Target, a bacterial GntR family transcriptional regulator: MGAPISPSDIHSVLLTESNTIYNRLLSDITSGVLSSGDRLVTTQLAELYDSSINPVREALKQLEGEGFVTFQKNSGARVTQFEYATMRDVFELLQLLEPYFLQWFVDHYTDDQISRLRDIAKWMRQLDTSDFAGFRELDTAFHWHMYRNHYNKSAVQLWRQKKLVLQAMHANLAISKRRFVDAIDEHDEMLDLIASDQADAAIDALRQHIRCSGDYWQKVLAK

Starting nanobody, numbered sequentially rather than by an antibody scheme: QVQLVESGGGLVQAGGSLRLSCAASGFFFFIYNMGWYRQAPGKQRELVAAIDLDGGILYGDSVKGRFTISRGNAKNTVYLQMNSLSVEDTAVYYCARGLFGGDLGNFDSSVDYWGQGTQVTVSS

All structures and binding outcomes here were computed, not measured.

## Variant 1

With F to P at position 28 and L to I at position 58, the binder's predicted hold weakened. In CDR1, F28 had rested against target L127, G134, E137 and L138, with a backbone hydrogen bond to E137. Proline, which lacks both an aromatic ring and a backbone NH, only touched E137. Binder position 58 made no steady contact, so proline was the likelier cause.

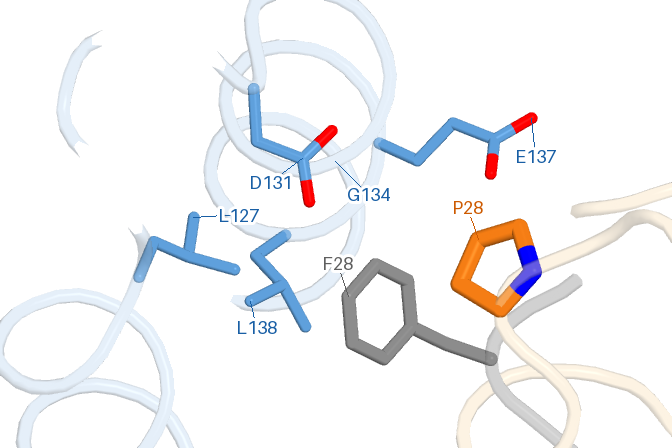
F to P at position 28, old side chain gray and new orange, with target L127, E137 and L138 in blue. These views use one predicted model apiece and draw its polar contacts as dashes; only those that persist from model to model count as bonds in the text.

## Variant 2

N to V at position 33 was predicted to enhance affinity and was carried forward. Neither residue at this CDR1 position steadily touched the target. The pose shifted, parting binder I31 from target L138 and binder W114 from target T20, so the contacts did not explain the gain.

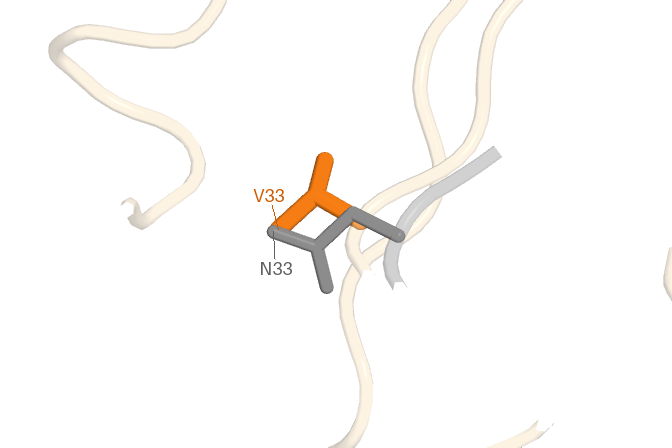
N to V at position 33, with no target residue close enough to draw.

## Variant 3

With D to E at position 54, the binder was predicted to bind about as tightly as the baseline, which stayed in place. In CDR2, D54 had formed salt bridges with target R116 and R148. The longer glutamate kept the R148 bridge, lay against R116 and hydrogen-bonded to target N149, apparently an even trade.

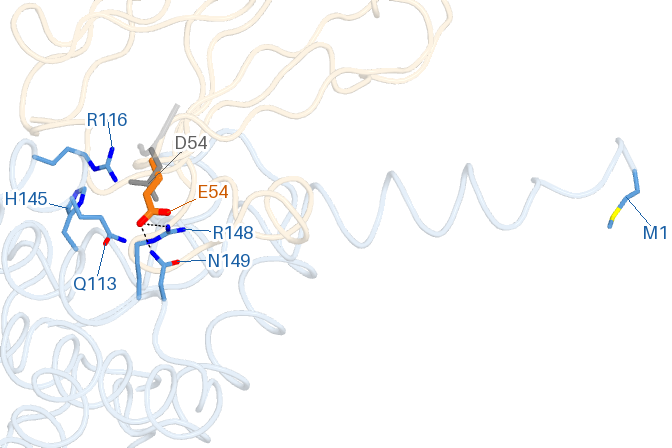
D to E at position 54, with target R116, R148 and N149.

## Variant 4

F to I at position 28 with L to D at position 58 left predicted binding on par with the baseline, and neither was kept. Although the pose shifted, isoleucine preserved phenylalanine's contacts with target G134, E137 and L138, including the backbone hydrogen bond, suggesting that another hydrophobic residue could serve here. Binder position 58 still had no steady partner.

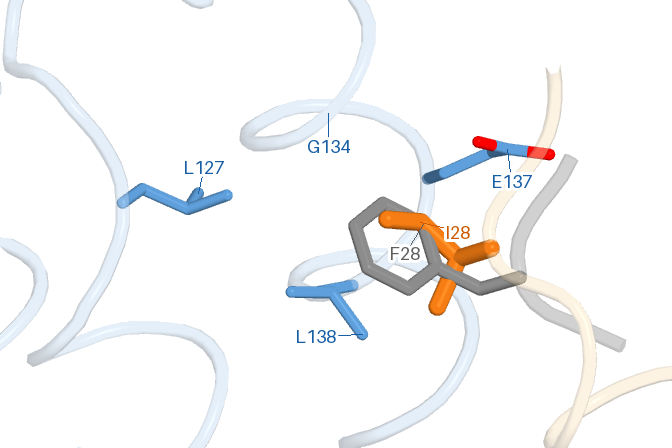
F to I at position 28, with target L127, G134, E137 and L138.

## Variant 5

When L to I at position 53 and G to D at position 55 were modeled, the complex was stabilized, and this became the baseline. Isoleucine lay against target H145 and R148, as leucine had. Binder D55 grazed target R116, while binder Y32 lost its hydrogen bond to target E137. Extra negative charge near the arginine may have helped, but neither change was tested alone.

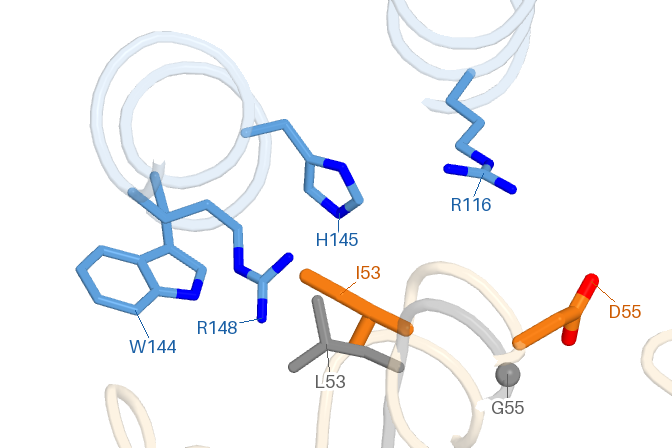
L to I at position 53 and G to D at position 55, with target R116, H145 and R148.

## Variant 6

With F to P at position 28 alone, the predicted hold was far weaker, and the baseline stood. Contacts with target L127 and L138 disappeared, along with the backbone hydrogen bond to target E137. The pose shifted, and binder Y113 lost its hydrogen bond to target R24. Proline was thus damaging by itself, plausibly by removing both hydrophobic surface and a backbone donor.

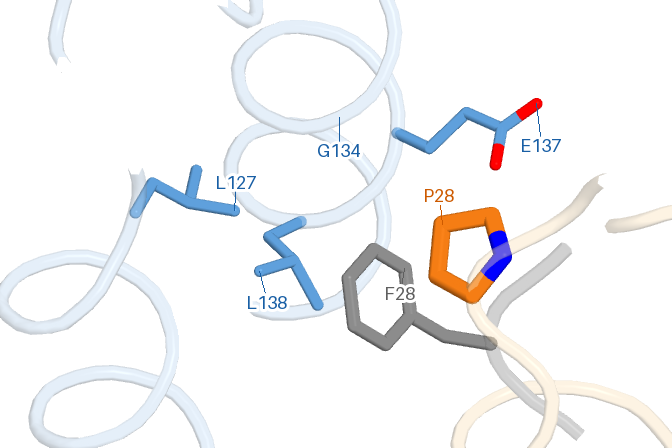
F to P at position 28, with target L127, G134, E137 and L138.

## Variant 7

Y to I at position 32 was predicted to reduce affinity and was dropped. This CDR1 tyrosine had only brushed target E137, and isoleucine made no steady contact. Binder I53 also lost touch with target H145, so the tyrosine may have helped position the neighboring loop.

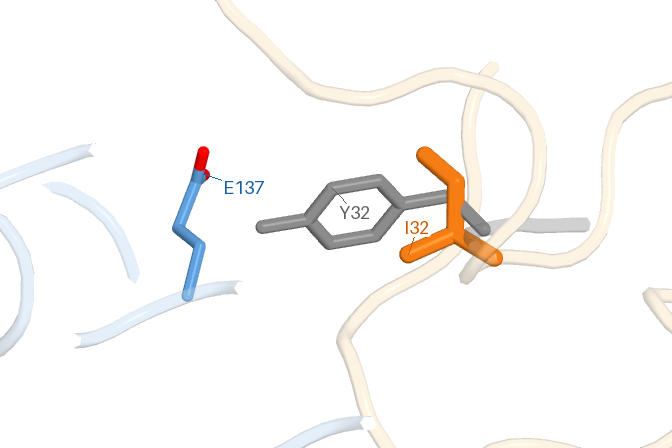
Y to I at position 32, with target E137.

## Variant 8

With F to E at position 30 and I to F at position 31, the binder was predicted to bind far less tightly, and neither change was kept. Glutamate still met target W123, but put a charge where an aromatic ring had been. Binder I31 had touched target E137 and A141, whereas F31 reached I120, W123, L138, A141 and H145 in a shifted pose. Either the charge or the added bulk could have outweighed this wider contact.

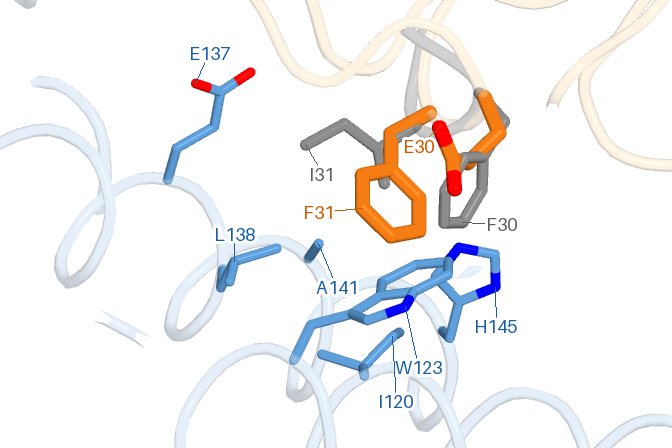
F to E at position 30 and I to F at position 31, with target W123, L138 and A141.

## Variant 9

L to F at position 99 left predicted binding level with the baseline and was not retained. In CDR3, leucine had touched target N23 and L26, and phenylalanine also reached S27 and L164. Hydrogen bonds appeared elsewhere too. The site seemed to accommodate a larger hydrophobic residue without rewarding it.

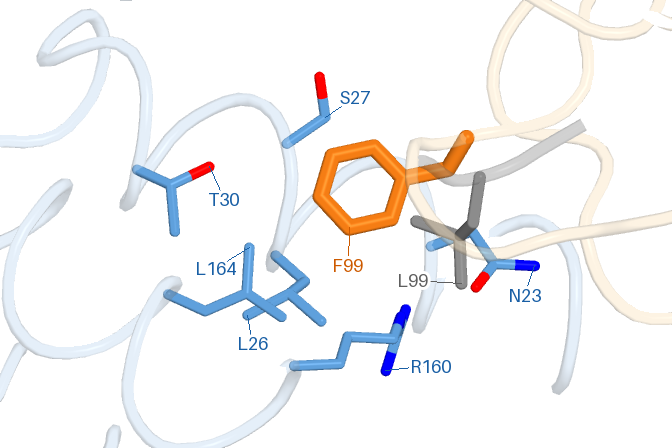
L to F at position 99, with target N23, L26, S27 and L164.

## Variant 10

When I to R at position 31 was modeled, the complex was greatly destabilized, and the change was dropped. Isoleucine had sat against target E137 and A141, but the variant could not be placed reliably. A long, charged side chain may have fitted poorly against this helix, despite the nearby glutamate.

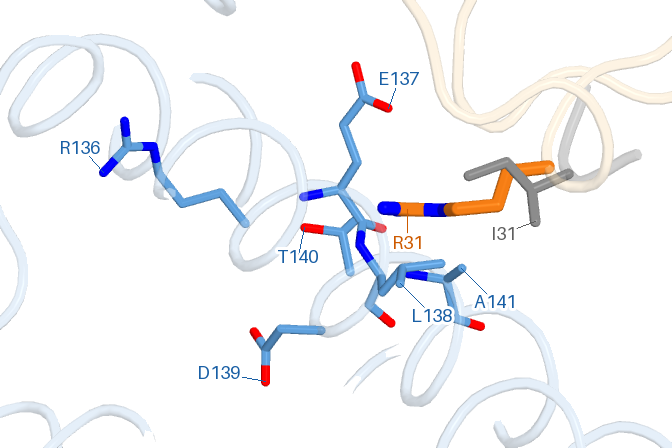
I to R at position 31, laid onto the baseline pose, with target E137, T140 and A141.

## Variant 11

With Y to D at position 32 and L to N at position 99, the predicted hold was far weaker, and the baseline stood. No dependable pose emerged. Aspartate may have repelled target E137, which tyrosine had brushed, and polar asparagine may have replaced leucine poorly beside target L26. Their effects could not be separated.

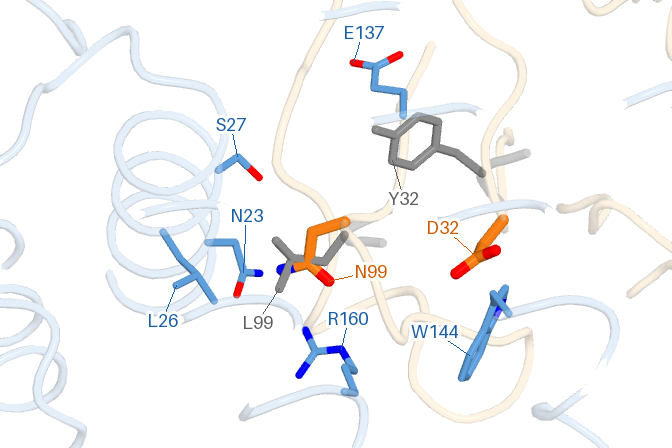
Y to D at position 32 and L to N at position 99, laid onto the baseline pose, with target N23, L26 and E137.

## Variant 12

I to D at position 53 was predicted to be affinity-neutral and was not kept. Isoleucine had rested on target H145 and R148. Aspartate still touched H145, formed a salt bridge with R148 and hydrogen-bonded to target W144. These bonds may have just repaid the cost of stripping water from a charged group.

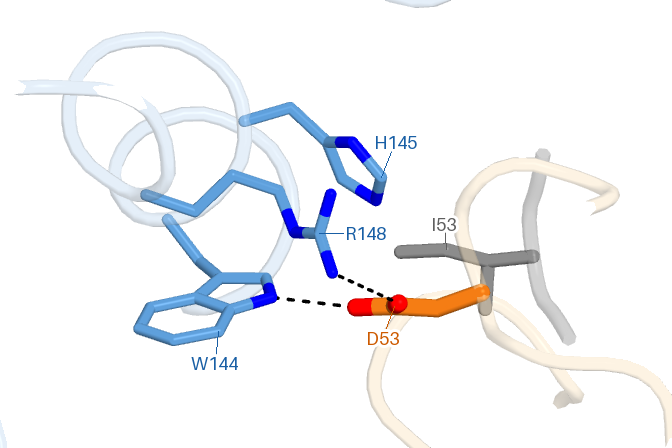
I to D at position 53, with target W144, H145 and R148.

## Variant 13

With F to R at position 100 and S to L at position 110, the binder was predicted to bind far less tightly, and both changes were dropped. In CDR3, F100 had nestled among target T140, W144, W159 and L164, with a backbone hydrogen bond to R160. Binder S110 had made a backbone hydrogen bond with target N23. The variant's placement was uncertain. Arginine in a largely hydrophobic pocket was a plausible cause, though it was not tested alone.

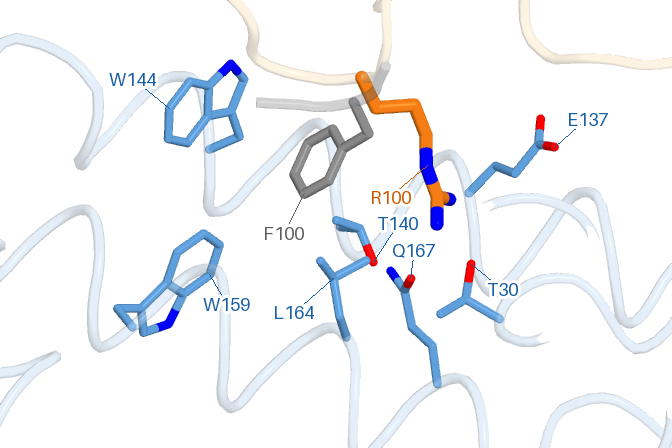
F to R at position 100, laid onto the baseline pose, with target T140, W144, W159 and L164.

## Variant 14

D to P at position 112 made predicted binding far looser than the baseline's and was discarded. Proline still touched target N23 and S27 but lacked aspartate's hydrogen bond to S27. The pose shifted, breaking bonds from binder D54, S110 and Y113 to target R116, N23 and R24, respectively. Others formed, but apparently did not compensate.

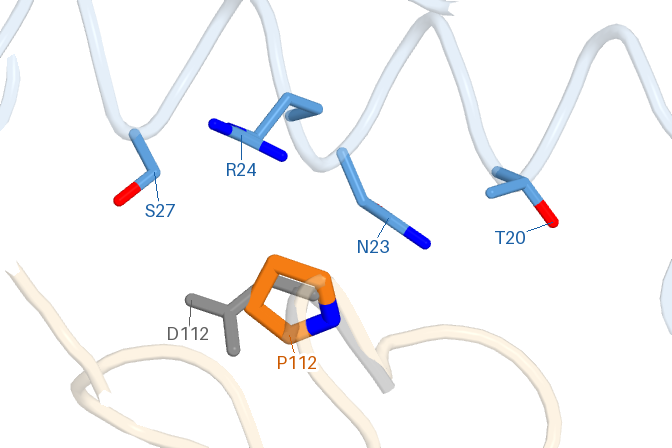
D to P at position 112, with target N23, R24 and S27.

## Variant 15

When F to H at position 28 and I to N at position 53 were modeled, the complex was destabilized, and the baseline stood. Histidine kept the backbone hydrogen bond to target E137 but lay against W123 and E137 instead of L127 and L138. Asparagine still touched target H145 and added hydrogen bonds with R116 and R148. Since binder position 53 had tolerated aspartate, the lost leucine contacts were the likelier cause.

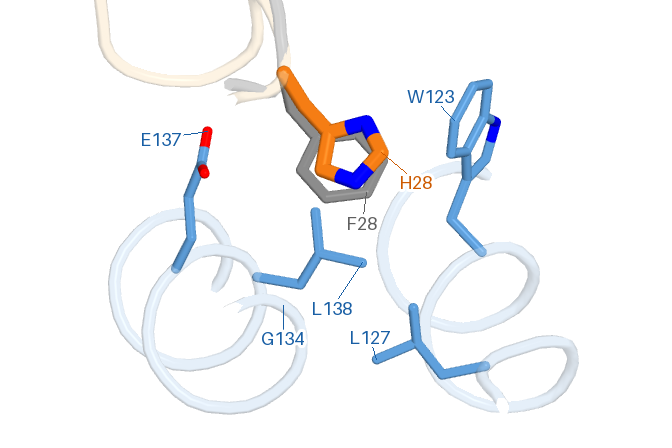
F to H at position 28, with target W123, L127, E137 and L138.

## Variant 16

With D to P at position 108 and V to I at position 111, the predicted hold was stronger, and both CDR3 changes were kept. Aspartate had lacked a steady partner, whereas proline grazed target L15. Isoleucine preserved valine's backbone hydrogen bond to target N23. Elsewhere, binder F30 and Y32 gained contacts with target E137, and binder D54 hydrogen-bonded to target H145. A stiffer or better-packed loop may have helped, but neither change was isolated.

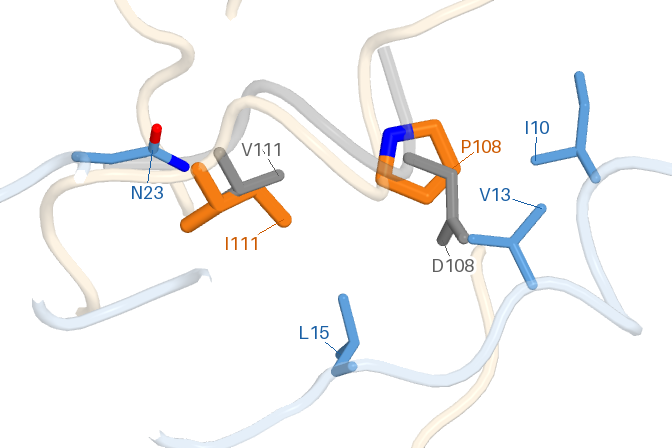
D to P at position 108 and V to I at position 111, with target L15 and N23.

## Final design

Variant 16 was the best overall, with predicted binding far better than the start's. It carried N to V at position 33, L to I at position 53, G to D at position 55, D to P at position 108 and V to I at position 111.

Final sequence: QVQLVESGGGLVQAGGSLRLSCAASGFFFFIYVMGWYRQAPGKQRELVAAIDIDDGILYGDSVKGRFTISRGNAKNTVYLQMNSLSVEDTAVYYCARGLFGGDLGNFPSSIDYWGQGTQVTVSS

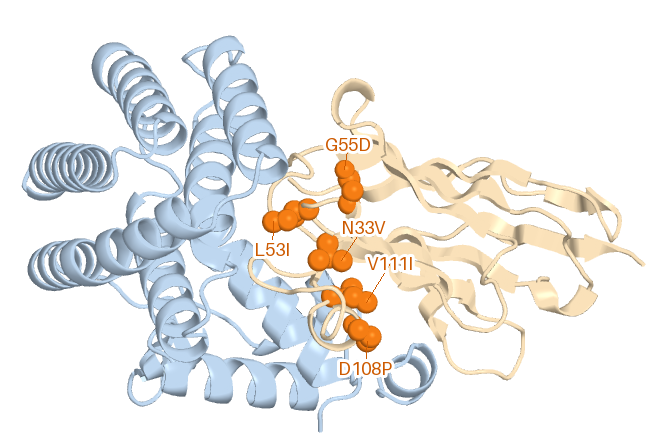
The final complex, target pale blue and binder pale orange, with side chains that differ from the start as orange spheres.

## What the predictions favored

In CDR1, the predictions favored hydrophobic side chains facing the target surface around W123, L127, L138 and A141: F or I at position 28, with F30 and I31. Backbone hydrogen bonds and binder Y32 engaged target E137, and V33 helped without direct contact.

In CDR2, the favored design set acidic residues at positions 54 and 55 against the target's basic R116 and R148 patch, while position 53 accepted I or D. In CDR3, it placed L at position 99, where F also served, and F100 in the pocket lined by target W144, W159 and L164. Binder residues 109 to 113, following P108, hydrogen-bonded along the target helix from N19 to D28.

The predictions disfavored proline at binder positions 28 and 112, arginine at 31 and isoleucine at 32. Paired changes also argued, less directly, against polar or charged replacements at 28, 30, 32, 99 and 100. Additional contacts alone did not reliably improve predicted binding.